Q: The target is the type III secretion chaperone SycN: MDLQTQRSLEEFLRLSDLCPVRVEARMEFSLPPFRLYIEYTQGRMLLSLARQVEACRRFSTLKALLGHCHPASTQGVALRAYVVGDQQMLSGALVPGSSVTQWIECLKYMRRLLERHAGDRQ

The starting design is a 78-residue minibinder: NRKEEIIMNKILFAEYLRKYSAKERKIMKEAYLNGSSPQSRVFTKESIEIVFDVADEAEKKGMTEDEAVALLLKRLAQ

A: All the structures and outcomes here are computed predictions, not measurements.

Q: Round 1 is E15G. In the binder's first helix, E15 forms a salt bridge with target K63. Is the mutation a gain, a loss or neutral for binding?

A: Neutral, by prediction, so the start remains the working design. Glycine makes no lasting contact, but binder F13, K19 and Y20 pick up contacts that may offset the missing bridge.

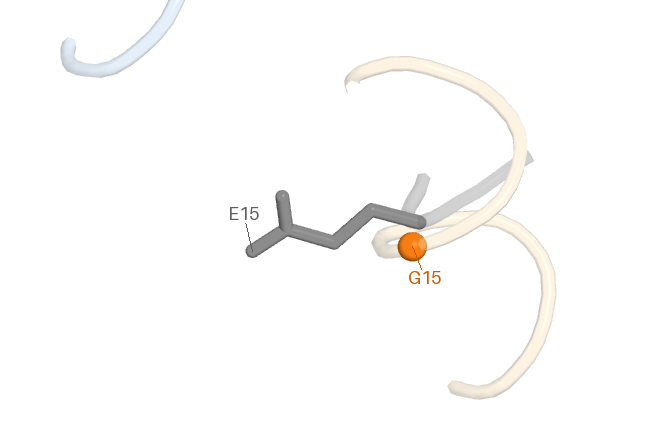
E15G, with the old side chain gray and the new residue orange; target residues, otherwise blue, are too distant to be drawn. The close-ups each come from a single predicted structure, whose polar contacts are dashed; only those that persist from model to model count as bonds in the text.

Q: Round 2 is P38L, in the binder's third helix, where the proline has no stable contact with SycN. Is it an improvement over the working design?

A: Yes, a large predicted improvement, and it is carried forward. Leucine packs against target Y37 and M89, and binder S36, S37 and Q39 gain hydrogen bonds, though V42 and F43 leave target Y82. Leucine probably covers a hydrophobic patch, while removing proline may let the nearby backbone settle.

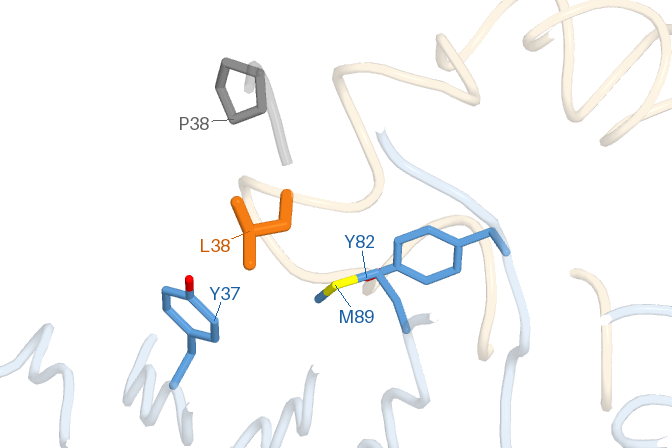
P38L beside target Y37, Y82 and M89.

Q: In round 3, S36I replaces a binder loop serine that hydrogen-bonds to target S48 and Y82. Would you expect it to destabilise the complex?

A: Yes, the complex is likely destabilised. Isoleucine only grazes target L46 and R80, and binder S37 loses its backbone hydrogen bond to target E39. A branched hydrophobic group seems ill suited to this polar spot.

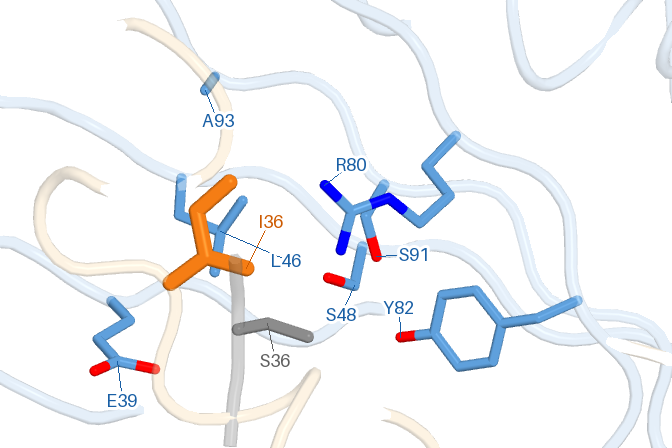
S36I among target E39, L46, S48, R80 and Y82.

Q: Round 4 is A31R, in the binder's second helix, where the alanine's backbone hydrogen-bonds to target R80. Gain, loss or neutral?

A: A predicted loss. Arginine rests against target A78, the bond to R80 disappears, and binder residues 36 to 38 each lose a contact. The long, positive side chain may shift the binder away from target R80.

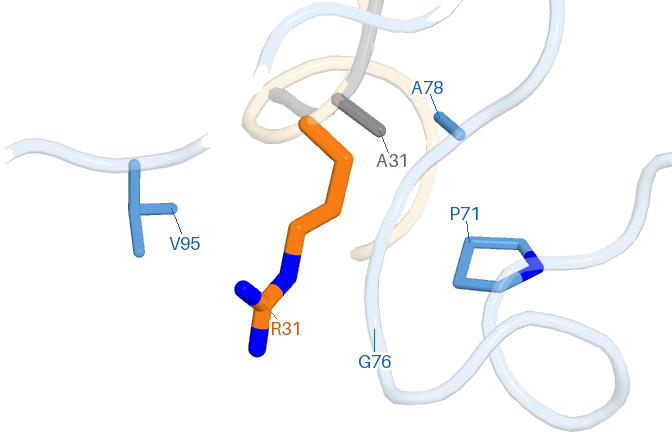
A31R near target P71, G76, A78 and V95.

Q: Round 5 is S37Y. Binder S37 hydrogen-bonds to target E39 through both backbone and side chain. Does this improve on the working design?

A: No, it is predicted to be on par, so serine stays. The tyrosine keeps the backbone bond and lies against target R26 and E39, perhaps trading a hydrogen bond for comparable packing.

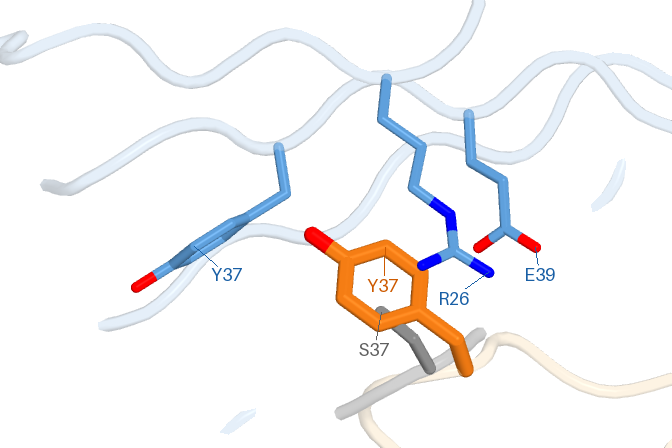
Binder S37Y with target R26, Y37 and E39.

Q: In round 6, M8Y changes a methionine in the binder's first helix that rests on target F59. Should that destabilise the complex?

A: Yes, it likely does. Tyrosine still meets F59, but binder E5, S36 and S37 each lose a contact. A rigid ring may fit here less easily than flexible methionine.

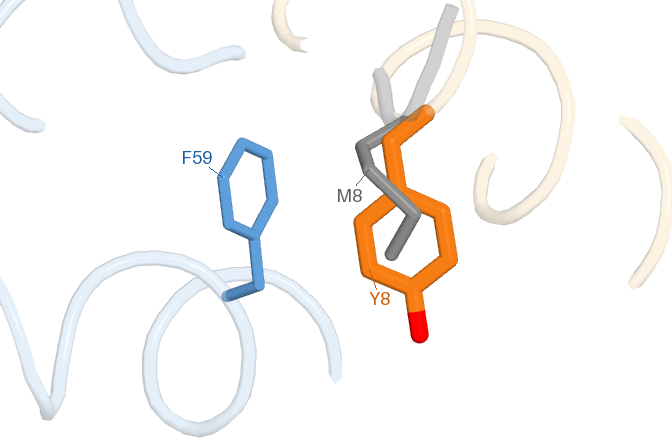
M8Y next to target F59.

Q: Round 7 is E5K. Binder E5 forms a salt bridge with target R58, touches F59, V83 and V84, and hydrogen-bonds to the backbone of G85. How would you label its effect on binding?

A: A large predicted loss. Lysine retains only the F59 contact and puts a positive charge beside target R58. Repulsion and the lost backbone bond probably both contribute.

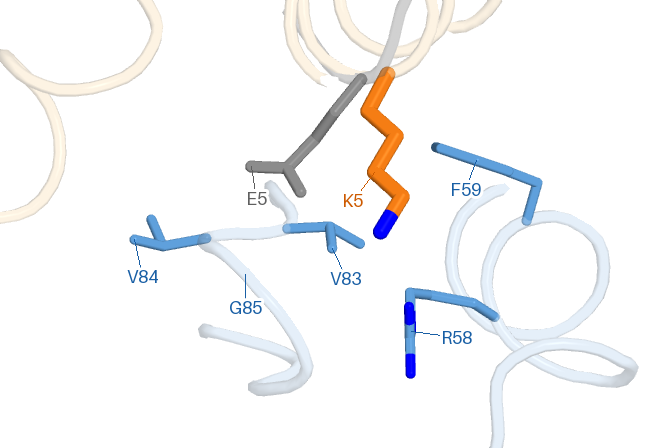
E5K with target R58, F59, V83, V84 and G85.

Q: Round 8 is N9Y. Binder N9 sits against target Y82 and V83 and hydrogen-bonds to the V83 backbone. Is this an improvement?

A: No, it is predicted to be a large step backward. Tyrosine contacts target F59, L62 and V83 without that bond, and binder E5 loses its packing. The ring seems too bulky to reproduce the way a small amide pairs with a strand's backbone.

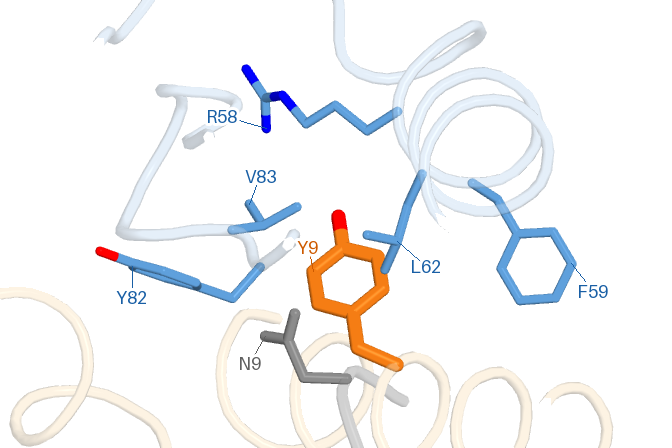
N9Y among target F59, L62, Y82 and V83.

Q: In round 9, E24V replaces a glutamate in the binder's second helix that touches and hydrogen-bonds to target H70. Would you expect a less stable complex?

A: Yes, likely far less stable. The variant cannot be placed reliably on the target, so its contacts are unknown. Valine cannot make the side-chain hydrogen bond and is less suited to helices, and either could matter.

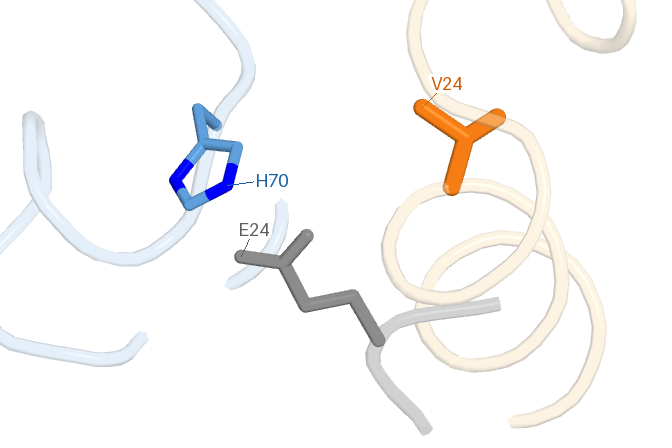
E24V, overlaid on the working design's pose, near target H70.

Q: Round 10 is S36Y, again at the binder serine bonded to target S48 and Y82. Gain, loss or neutral?

A: A predicted loss. Tyrosine finds no consistent partner, and binder residues 37 to 39 each give up a contact. Together with S36I, this suggests the loop has little room for bulk.

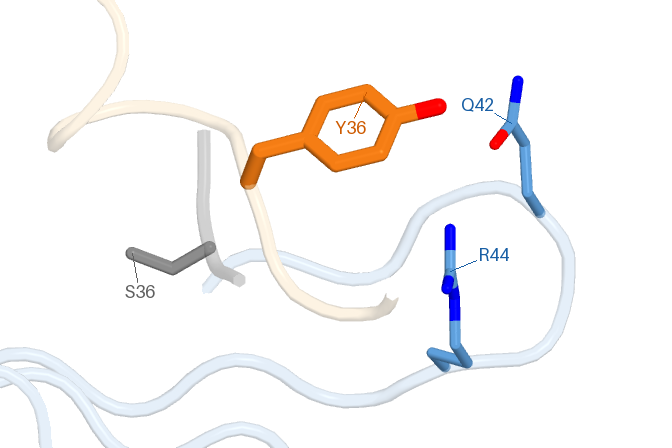
S36Y with target Q42 and R44.

Q: Round 11 is F13L, in the binder's first helix, where phenylalanine only brushes target L66. Does it beat the working design?

A: Yes, it is a predicted improvement and joins P38L. Leucine also just brushes L66, so the local contacts don't explain the gain. Farther away, binder R41 meets target V84 and binder F43 meets target Y82, while two hydrogen bonds to Y82 vanish.

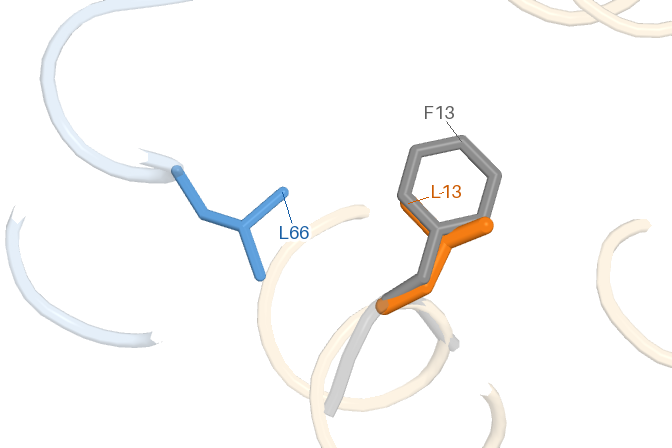
F13L beside target L66.

Q: In round 12, S37M removes the binder hydroxyl that bonds to target E39. Would that destabilise the complex?

A: No, stability likely stays the same, and the mutation is not kept. Methionine leans on target R26, and binder S36 and Q39 regain their bonds to target Y82, which may compensate.

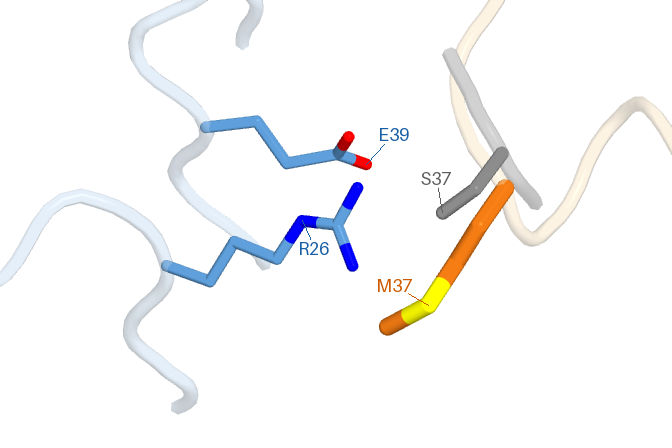
S37M with target R26 and E39.

Q: Round 13 repeats N9Y, now with F13L present. Binder N9 still touches target Y82 and V83 and bonds to the V83 backbone. What is the label here?

A: A large predicted loss again. Tyrosine contacts target L62 and V83, the backbone bond goes, and binder E5 loses packing and its salt bridge to target R58. In both backgrounds, the ring appears to dislodge this neighbour one helical turn away.

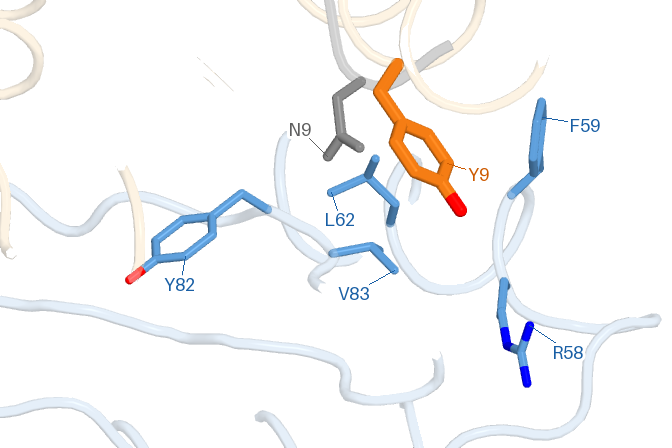
N9Y near target R58, L62, Y82 and V83.

Q: Round 14 is L38Y, at the binder leucine lying against target Y37 and M89. Is it better than the working design?

A: No, it is modelled as on par, so leucine stays. Tyrosine keeps the contact with target Y37 and exchanges M89 for E39, suggesting the patch can also accommodate a ring.

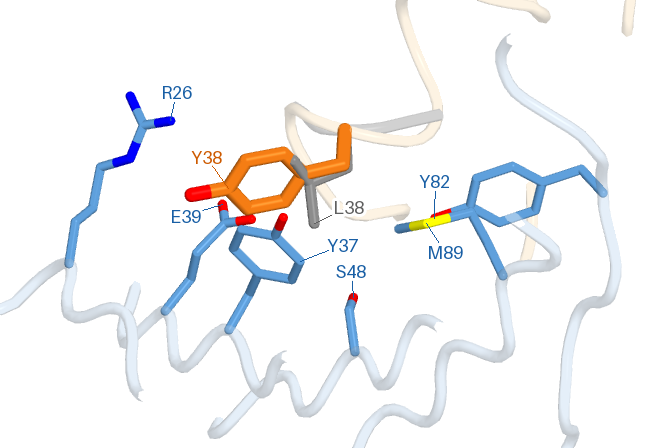
L38Y among target Y37, E39, Y82 and M89.

Q: In round 15, Y20L changes a binder loop residue resting on target H70. Do you expect it to destabilise the complex?

A: No, the complex is likely stabilised, and Y20L enters the working design. Leucine keeps the H70 contact. Binder L12 and E15 now engage target K63, by packing and a salt bridge respectively, and binder M28 reaches target A78. The smaller side chain may let both flanking helices seat better.

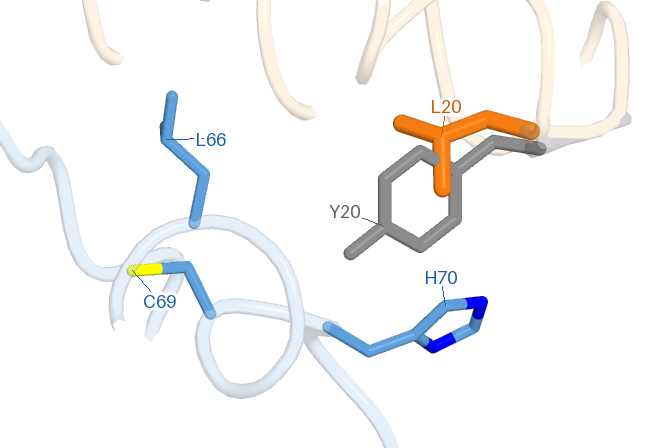
Y20L with target L66, C69 and H70.

Q: Round 16 is I27L, in the binder's second helix, where isoleucine touches target P71. Gain, loss or neutral?

A: Neutral in the prediction, so isoleucine remains. Leucine has no persistent contact, and binder E24 stops packing against target H70. The P71 contact seems to contribute little.

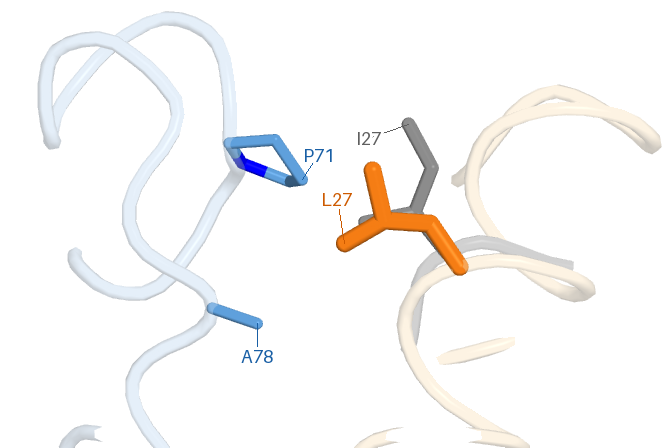
I27L near target P71 and A78.

Q: Round 17 is L12F. Binder L12 nestles against target F59, L62 and K63. Is this an improvement?

A: No, predicted binding is on par, and leucine is retained. Phenylalanine touches the same residues, so this surface apparently accepts either hydrophobic shape.

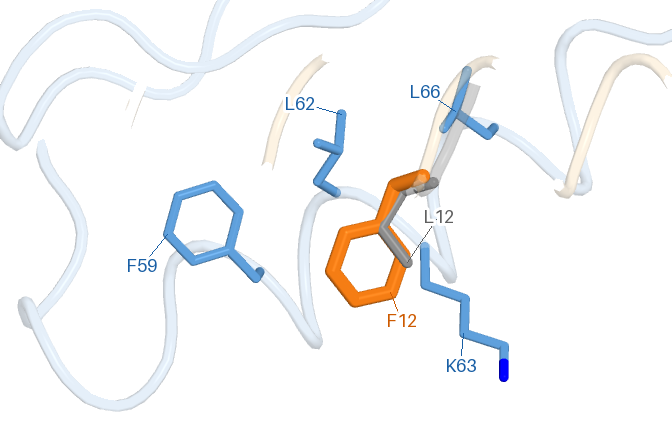
L12F among target F59, L62, K63 and L66.

Q: In round 18, R41K swaps an arginine in the binder's third helix that lies against target V84. Would the complex be destabilised?

A: No, its stability is likely unchanged, and arginine stays. Lysine also lies against V84, probably because both offer a long hydrocarbon stem.

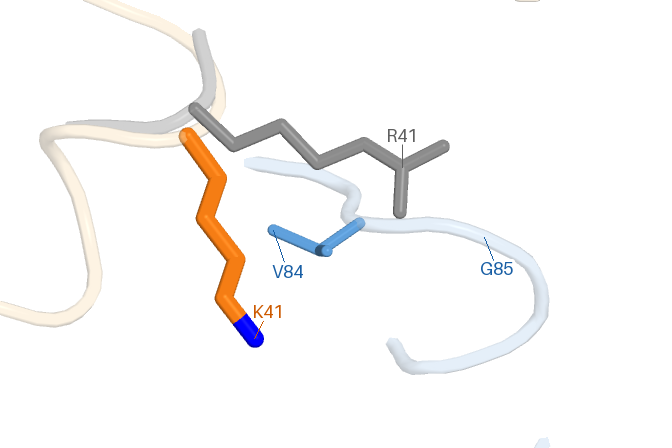
R41K beside target V84 and G85.

Q: Round 19 is L38K, replacing the binder leucine on target Y37 and M89. How would you label it?

A: Neutral for predicted binding, so the working design stands. Lysine contacts both residues, presumably through its methylene groups, and binder S36 gains a hydrogen bond to target S48. Leucine, tyrosine and lysine all reach target Y37, which may be what proline lacks.

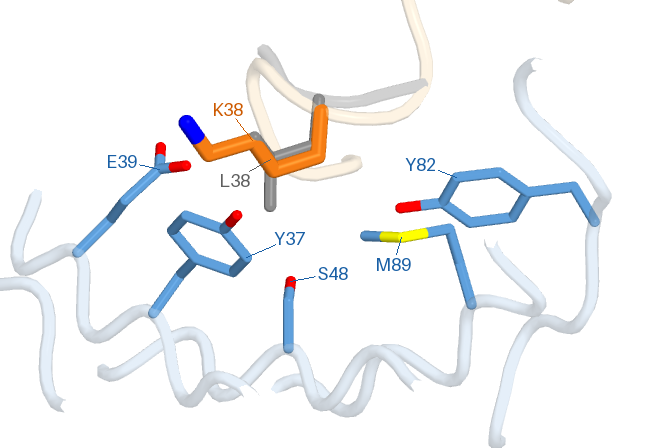
L38K with target Y37, E39, S48 and M89.

Q: Which design is best overall?

A: The one carrying F13L+Y20L+P38L, which is predicted to bind far better than the start and has a confidently modelled interface. Its sequence is: NRKEEIIMNKILLAEYLRKLSAKERKIMKEAYLNGSSLQSRVFTKESIEIVFDVADEAEKKGMTEDEAVALLLKRLAQ

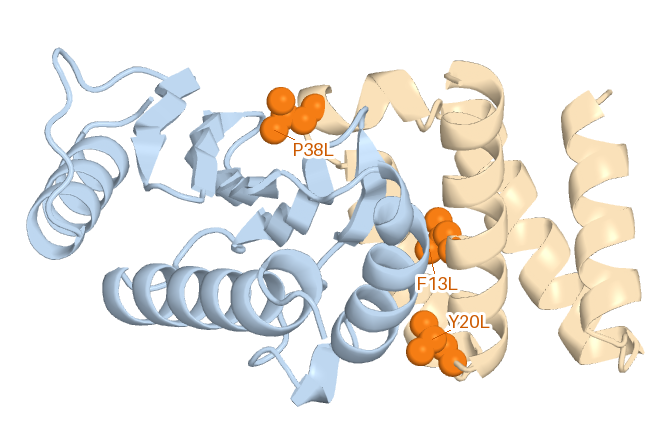
The whole complex, with SycN pale blue, the binder pale orange and the side chains from F13L+Y20L+P38L as orange spheres.

Q: What does this target want from a binder?

A: The predictions favor polar anchors around a hydrophobic contact surface. The anchors are glutamate at binder position 5, near target R58 and bonded to the G85 backbone; asparagine at 9, bonded to the target V83 backbone; and, with less structural certainty, glutamate at 24, bonded to target H70.

For packing, they favor methionine at binder position 8 and leucine or phenylalanine at 12, both against target F59, and leucine over the original aromatics at 13 and 20. Position 38 does best with a side chain that reaches target Y37, while small residues suit 31 and 36. Binder positions 15, 27, 37 and 41 tolerate the mutations tried, so a modelled contact is not always an important one.

The predictions argue against a positive charge at binder position 5, tyrosine at 8 or 9, valine at 24, arginine at 31, bulk at 36 and proline at 38.